# Minibinder design against a bacterial secretion system C-terminal sorting domain-containing protein

Target sequence: MPDQFSLHPVWPNPFNASATVTVDLPEASDLSVTVFGLDGREVAVLTQGYRPAGSHNLHFNGEGLATGVYFVQATTGDNQTIVRKVTLLK

Starting binder: NKIKEILRKLLEYLEELDIDENKENIKILDDEDTEDDFNEEQAAEVLKEAKEIYEKYKKTSKKDKRFEILLRIAVFKFILKLFLKQLEKKEKQ

Predicted starting complex, target first:
Amino acid sequence: MPDQFSLHPVWPNPFNASATVTVDLPEASDLSVTVFGLDGREVAVLTQGYRPAGSHNLHFNGEGLATGVYFVQATTGDNQTIVRKVTLLK
Amino acid sequence: NKIKEILRKLLEYLEELDIDENKENIKILDDEDTEDDFNEEQAAEVLKEAKEIYEKYKKTSKKDKRFEILLRIAVFKFILKLFLKQLEKKEKQ
């Protein structure tokens, strides 16, 4: 069981087609994981809803997106938020 | 550089809002340098969006200031810093 809320480094990074996003939840919580571009516009929702404690592996599919920098945002039900920069390189 | 001055001035405005991301439970993690070379269209979009959230924050009453607004300001401060860092790298080359 994880002992703290964390967003792991996105793997691979850079990625060319898809990447794995891993979130650790120390206790059950609502979890929102979204991806947005440099202009702040949301390009993907990887998960939204209640999740048990543990490590959660999510899939980010970049096939419809342009090469560039994106941001993965993970937010818990009590608004703890981690954002990580990731690069799509096609 | 005129774009650099506009970016710096807007970042100064956002920094003056005195939003402490740690107190708001916001972390923004950057694991590597990005060699992103922004173009005028991307810069214009980022400046527009950052100005809009700044104006929204200034017009929102203290009791209505929501976590979402504070988070977007934090993210745009980070993005503006990325652009400035990129421009400073180019000037030293």

The structures and binding outcomes described here were all computed rather than measured.

## 1. N25Q, L29D, D30Q

With N25Q, L29D and D30Q, predicted binding was sharply reduced. No reliable pose emerged, so the starting binder remained the parent sequence, the best design so far. Its strand residue L29 lay against target I82 and R84, loop residue D30 formed a salt bridge with target K85, and N25 in helix 2 touched target Q80. Aspartate probably suited the hydrophobic I82 poorly, and glutamine could not supply D30's charge.

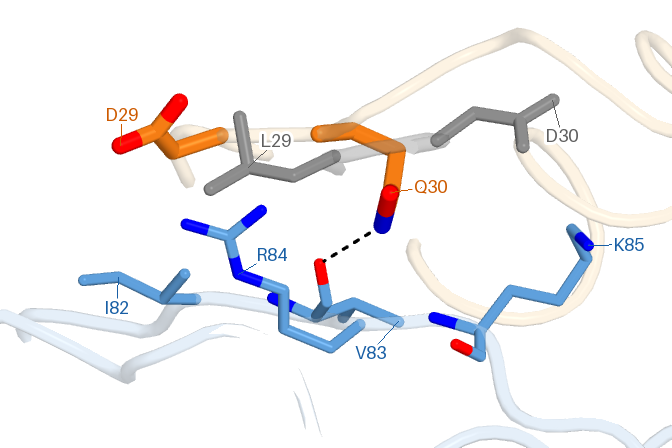
L29D and D30Q near target I82, V83, R84 and K85, with old side chains gray, new ones orange and target residues blue. Only one of the repeated predictions is pictured each time, with dashes for its possible hydrogen bonds; the text goes by what most predictions agree on, which may be fewer bonds.

## 2. E24Q, D31P, F76L

Computed binding went far down with E24Q, D31P and F76L. In the parent sequence, E24 in helix 2 only grazed target N79, but loop residue D31 paired with target R84, and F76 in helix 4 rested on target D39. The variant could not be placed with confidence. Proline removed a charge and may also have constrained the loop.

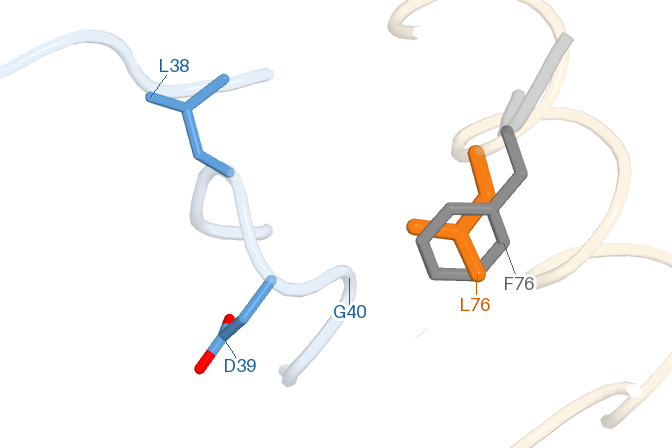
F76L beside target L38, D39 and G40.

## 3. I26M, F83L

The I26M, F83L variant was expected to be a much weaker binder. Strand position 26 remained marginal, brushing target N79 instead of T81. In helix 4, the smaller leucine lost F83's contact with target L38. Binder K27 and L29 also lost backbone hydrogen bonds to target V83, suggesting that the strand pairing had loosened.

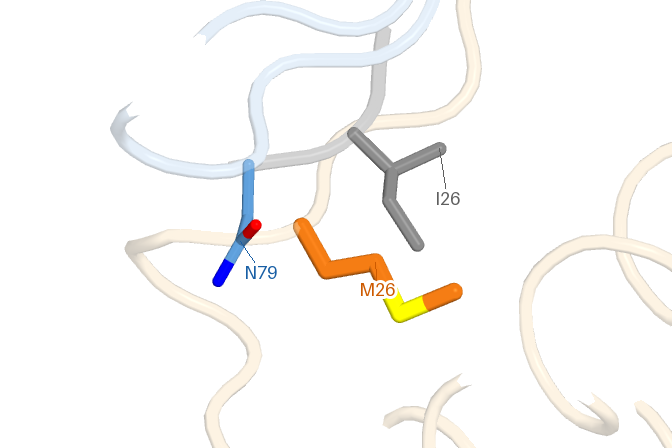
I26M near target N79, with the old binder overlaid on the new pose.

## 4. D36T, F76Y

Swapping in D36T and F76Y reduced predicted binding. Loop position 36 still touched target V69, while tyrosine traded F76's packing for hydrogen bonds to the backbone of target D39 and G40. These apparently did not compensate, and binder T34 also lost its hydrogen bond to target K85.

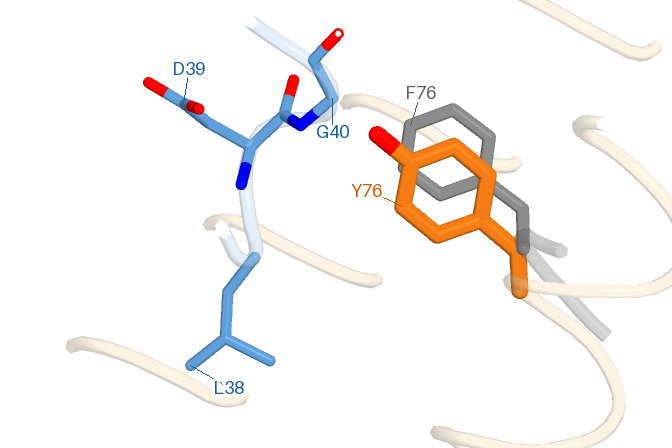
F76Y next to target L38, D39 and G40.

## 5. F76M, F78A

F76M and F78A lowered computed binding steeply. These helix 4 phenylalanines had rested on target D39 and F71, respectively, and without them no dependable pose was found. Alanine, in particular, probably left much of the aromatic target F71 uncovered.

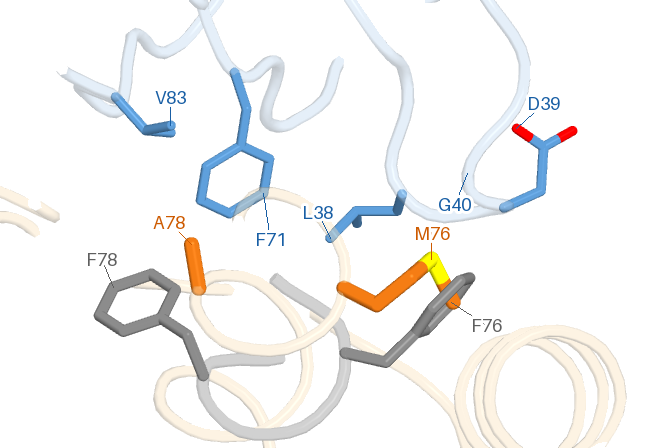
F78A and F76M with target L38, D39, G40, F71 and V83.

## 6. N25H, F67W

N25H with F67W gave a weaker predicted binder. H25 kept the backbone hydrogen bond to target T81 but no longer lay against target Q80. In helix 4, the larger tryptophan touched target N79 just as phenylalanine had. The added bulk seemed to offer nothing, and binder T34 and F83 lost contact with target K85 and L38, respectively.

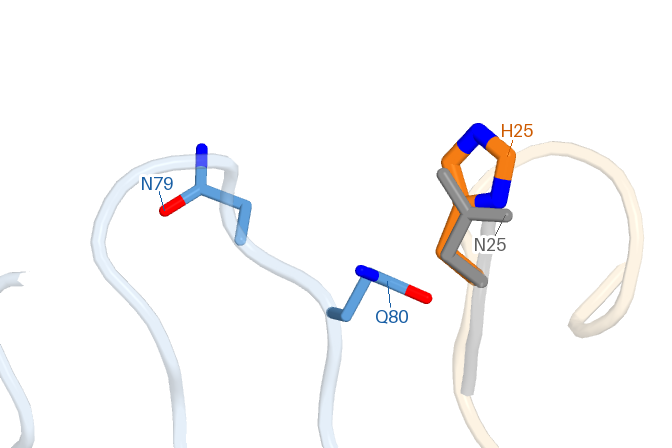
N25H near target N79 and Q80.

## 7. D31M, E45K, F67T

Predicted binding fell a long way with D31M, E45K and F67T. M31 lay against target F71 and K85, while binder D30 switched from target K85 to R84, D31's former partner. In helix 3, lysine removed E45's likely repulsion from target D39, but also its salt bridge with target R41. The small T67 scarcely reached target N79. Together, the losses apparently outweighed the new packing.

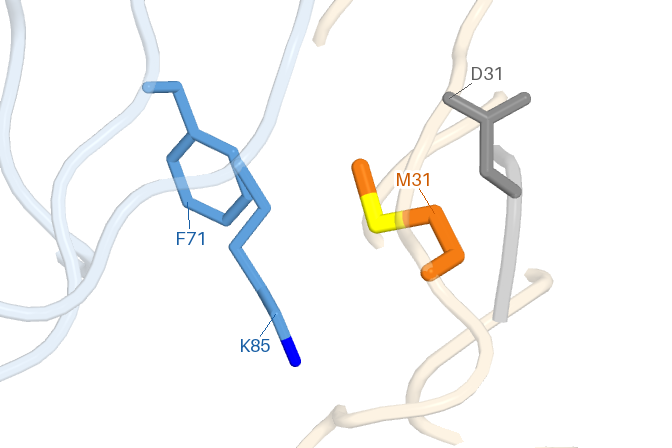
D31M by target F71 and K85, with the old binder overlaid on the new pose.

## 8. D31T, E49Y, F76Y

Combining D31T, E49Y and F76Y greatly reduced predicted binding. The binder adopted a different pose, with Y76 on target L38 and Y49, in helix 3, making no lasting contact. D31 and E49 had paired with target R84 and R41, so neutralizing them may have removed anchors for the original orientation.

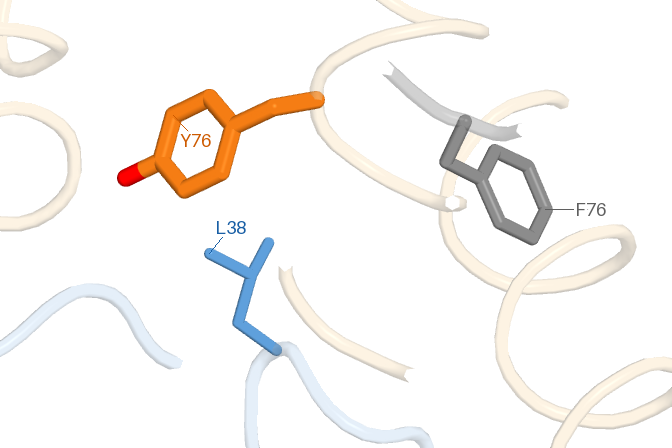
F76Y against target L38, with the old binder overlaid on the new pose.

## 9. E49K, L71R

With E49K and L71R, predicted binding was improved, and this variant became the parent sequence. In helix 4, L71 had rested on target T81. Arginine kept that contact, reached target T75 and added hydrogen bonds involving target Q73 and N79, so its length and polar tip plausibly suited this polar patch. K49 hydrogen-bonded to the backbone of target D39, although it now sat near the like charge of target R41. Neither swap was tested alone.

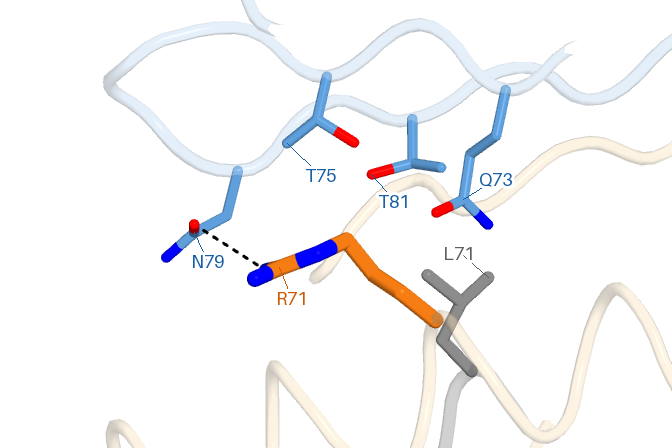
L71R among target Q73, T75, N79 and T81.

## 10. I26M, K90R

Computed binding dropped heavily with I26M and K90R. Strand residue I26 had rested on target T81, while K90, late in helix 4, had no persistent target contact. The variant had no trustworthy pose, and the contacts did not explain why such mild swaps cost so much.

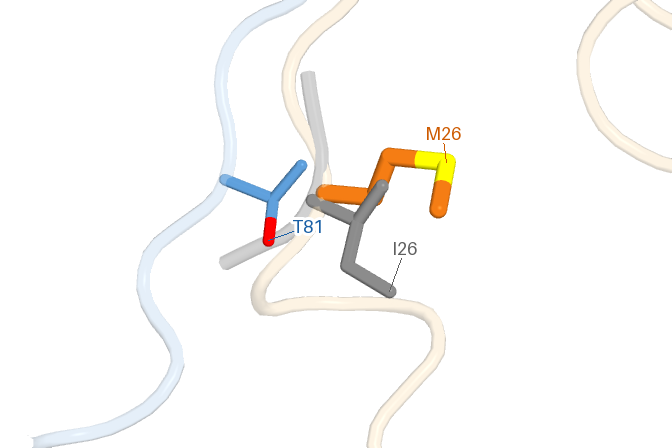
I26M beside target T81.

## 11. R72F, A74S

R72F and A74S, both in helix 4, made for a far weaker predicted binder. Its placement was uncertain. R72 had lain against target F36 and hydrogen-bonded to the backbone of target G40, a bond that a phenylalanine side chain cannot make. That seemed the likelier cause, since A74 hardly met target V83.

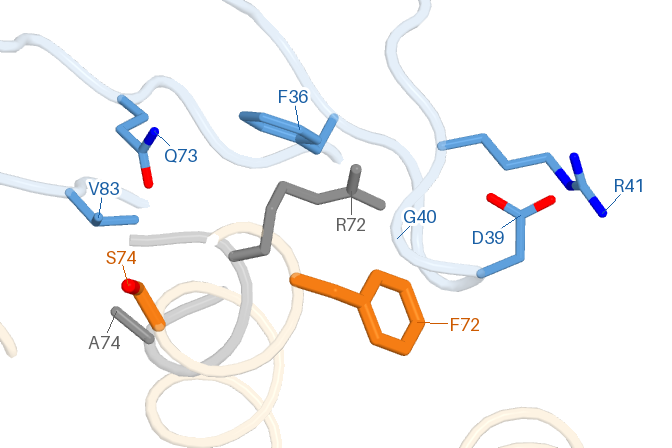
R72F and A74S with target F36, D39, G40, R41, Q73 and V83.

## 12. E32D, V46L, E55K

Computed binding went down with E32D, V46L and E55K. Loop residue D32 kept the hydrogen bond to target N13 and gained a salt bridge with target K85, but binder D30 lost its own. In helix 3, position 46 remained marginal and position 55 stayed clear of the target. Binder K49 lost its bond to target D39, perhaps because the larger L46 nudged the helix.

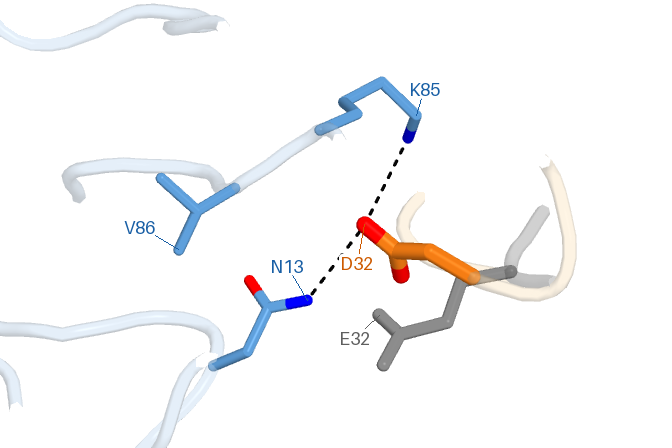
E32D near target N13, K85 and V86.

## 13. E32D, F76H

The E32D, F76H variant was expected to bind far more weakly. D32 again replaced D30 as the partner of target K85. F76 had rested on target G40, which the smaller, more polar histidine only skimmed. Poorer packing there may explain why binder K49 and R71 lost hydrogen bonds to target D39 and Q73, respectively.

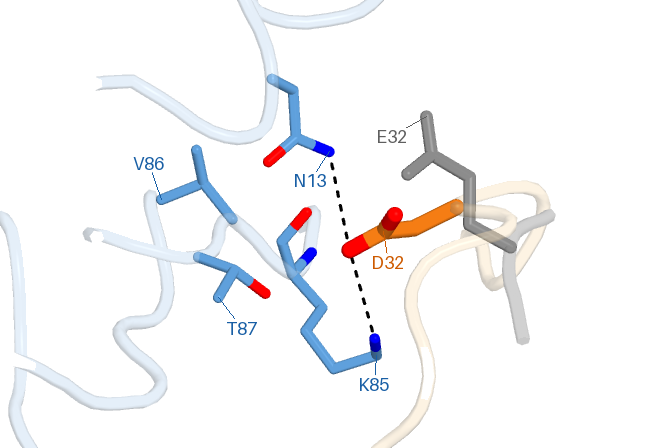
E32D with target N13, K85, V86 and T87.

## 14. I28Y, V46L

I28Y and V46L reduced predicted binding severely. Strand residue I28 had only brushed target V83, and V46 was similarly peripheral to target L38 and D39. Both swaps added bulk that may have disturbed the binder's own packing, but with no reliable pose the cause stayed unclear.

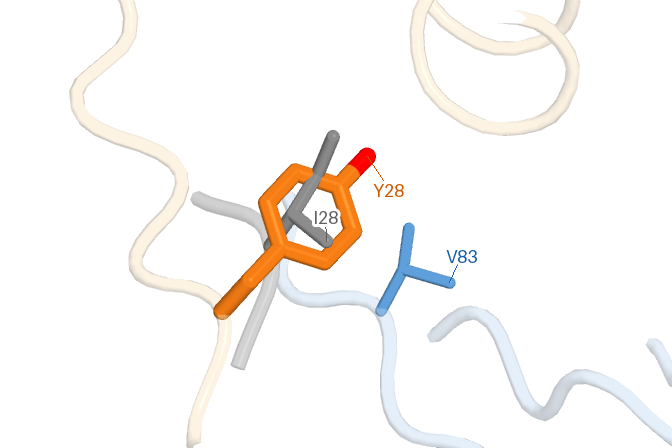
I28Y near target V83, with the variant overlaid on the earlier design's pose.

## 15. V75T, F78V

Computed binding was much lower with V75T and F78V in helix 4. F78 had spanned target F71, V83, R84 and K85, whereas valine reached only V83. The more polar T75 kept target F36 but also left F71, and the pose shifted. This patch appeared to need broad hydrophobic cover.

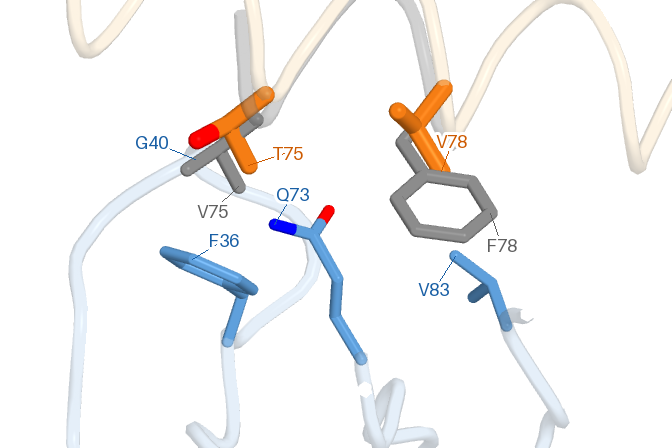
F78V and V75T with target F36, G40, Q73 and V83, with the old binder overlaid on the new pose.

## 16. I26M, D36I

With I26M and D36I, computed binding went up, and both swaps entered the parent sequence. M26 rested on target T81 as isoleucine had. Loop residue I36 kept target V69 and also reached target L38, which binder F38 no longer touched. Replacing a charge with a hydrophobic side chain at this nonpolar patch was the likelier benefit, especially as I26M had appeared in much weaker predicted binders.

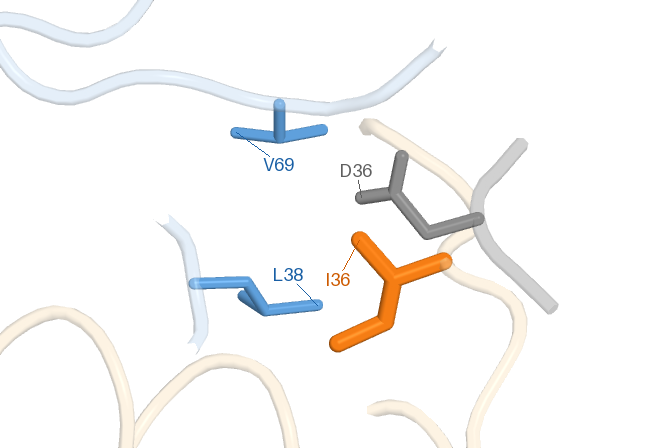
D36I against target L38 and V69.

## 17. N25K, L29I, E32D

The N25K, L29I, E32D variant was expected to be a stronger binder and became the parent sequence. K25 kept the backbone pairing with target T81 and added a hydrogen bond to the backbone of target D78. I29, still hydrophobic and well suited to a strand, preserved leucine's contacts. D32 formed a salt bridge with target K85, this time without displacing binder D30, although binder T34 lost contact there. No single swap could be credited.

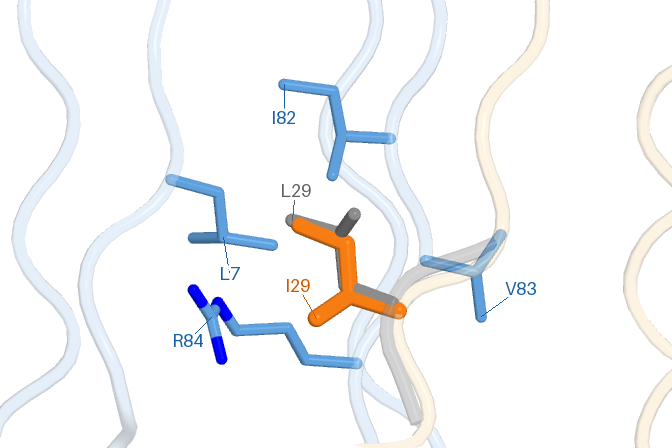
L29I among target L7, I82, V83 and R84.

## 18. V46L, F76H

V46L and F76H sent computed binding far down. L46 touched target D39 as valine had, but histidine again made only glancing contact with target G40. Binder K49 and R72 lost their hydrogen bonds to the backbone of target D39 and G40, suggesting a poorer fit around that loop.

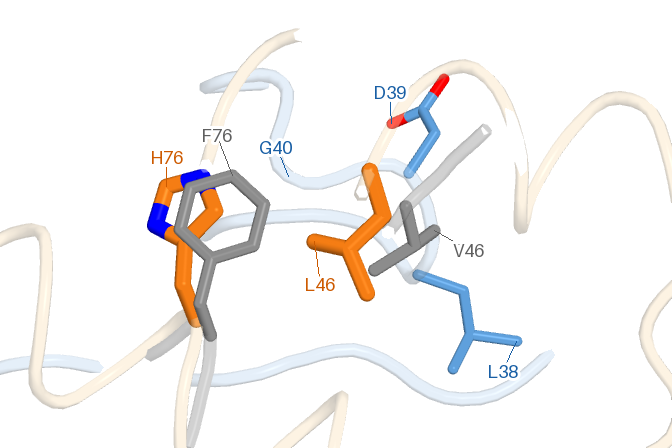
V46L and F76H around target L38, D39 and G40.

## 19. I28Y, V46L, V75L

Predicted binding was greatly reduced by I28Y, V46L and V75L. Y28 settled against target V83, L75 reached target F71 as well as F36, and L46 stayed on target D39. However, binder I36, K49 and R71 lost interactions with target V69, D39 and Q73, respectively. The extra bulk may have displaced more useful contacts.

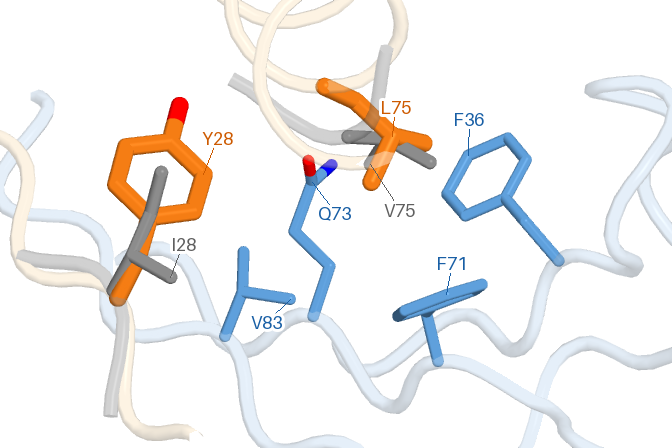
V75L and I28Y with target F36, F71, Q73 and V83.

## Final design and what the predictions favor

Variant 17 was best overall, with a confidently modelled interface and far stronger predicted binding than the start. It carried N25K, I26M, L29I, E32D, D36I, E49K and L71R.

Final binder: NKIKEILRKLLEYLEELDIDENKEKMKIIDDDDTEIDFNEEQAAEVLKKAKEIYEKYKKTSKKDKRFEILRRIAVFKFILKLFLKQLEKKEKQ

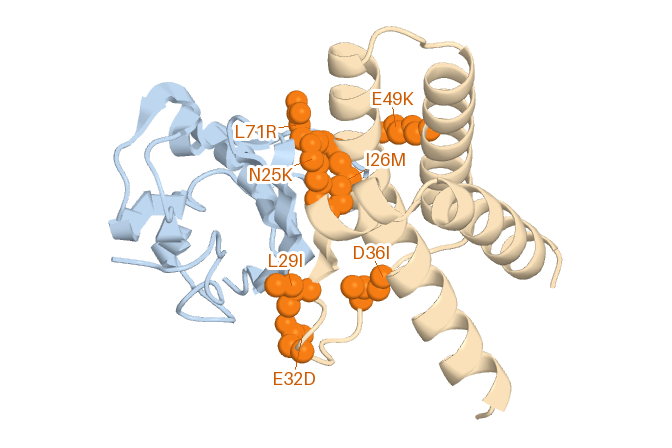
The final complex, with the target pale blue, the binder pale orange and side chains changed from the start as orange spheres.

The predictions favored backbone pairing of binder residues 25, 27 and 29 with target T81 and V83, a hydrophobic side chain at 29, and aspartates at 30 to 32 facing target R84 and K85. Target F36, L38, V69 and F71 favored hydrophobic cover from binder I36, V75, F78, I79, L82 and F83, with F76 on target G40. Around that core, long basic side chains at binder positions 25, 49, 71 and 72 supplied hydrogen bonds.

The predictions argued against replacing binder D31, R72, F76 or F78, or enlarging I28 or V46. Every variant that did so was a weaker predicted binder, although each also carried other swaps.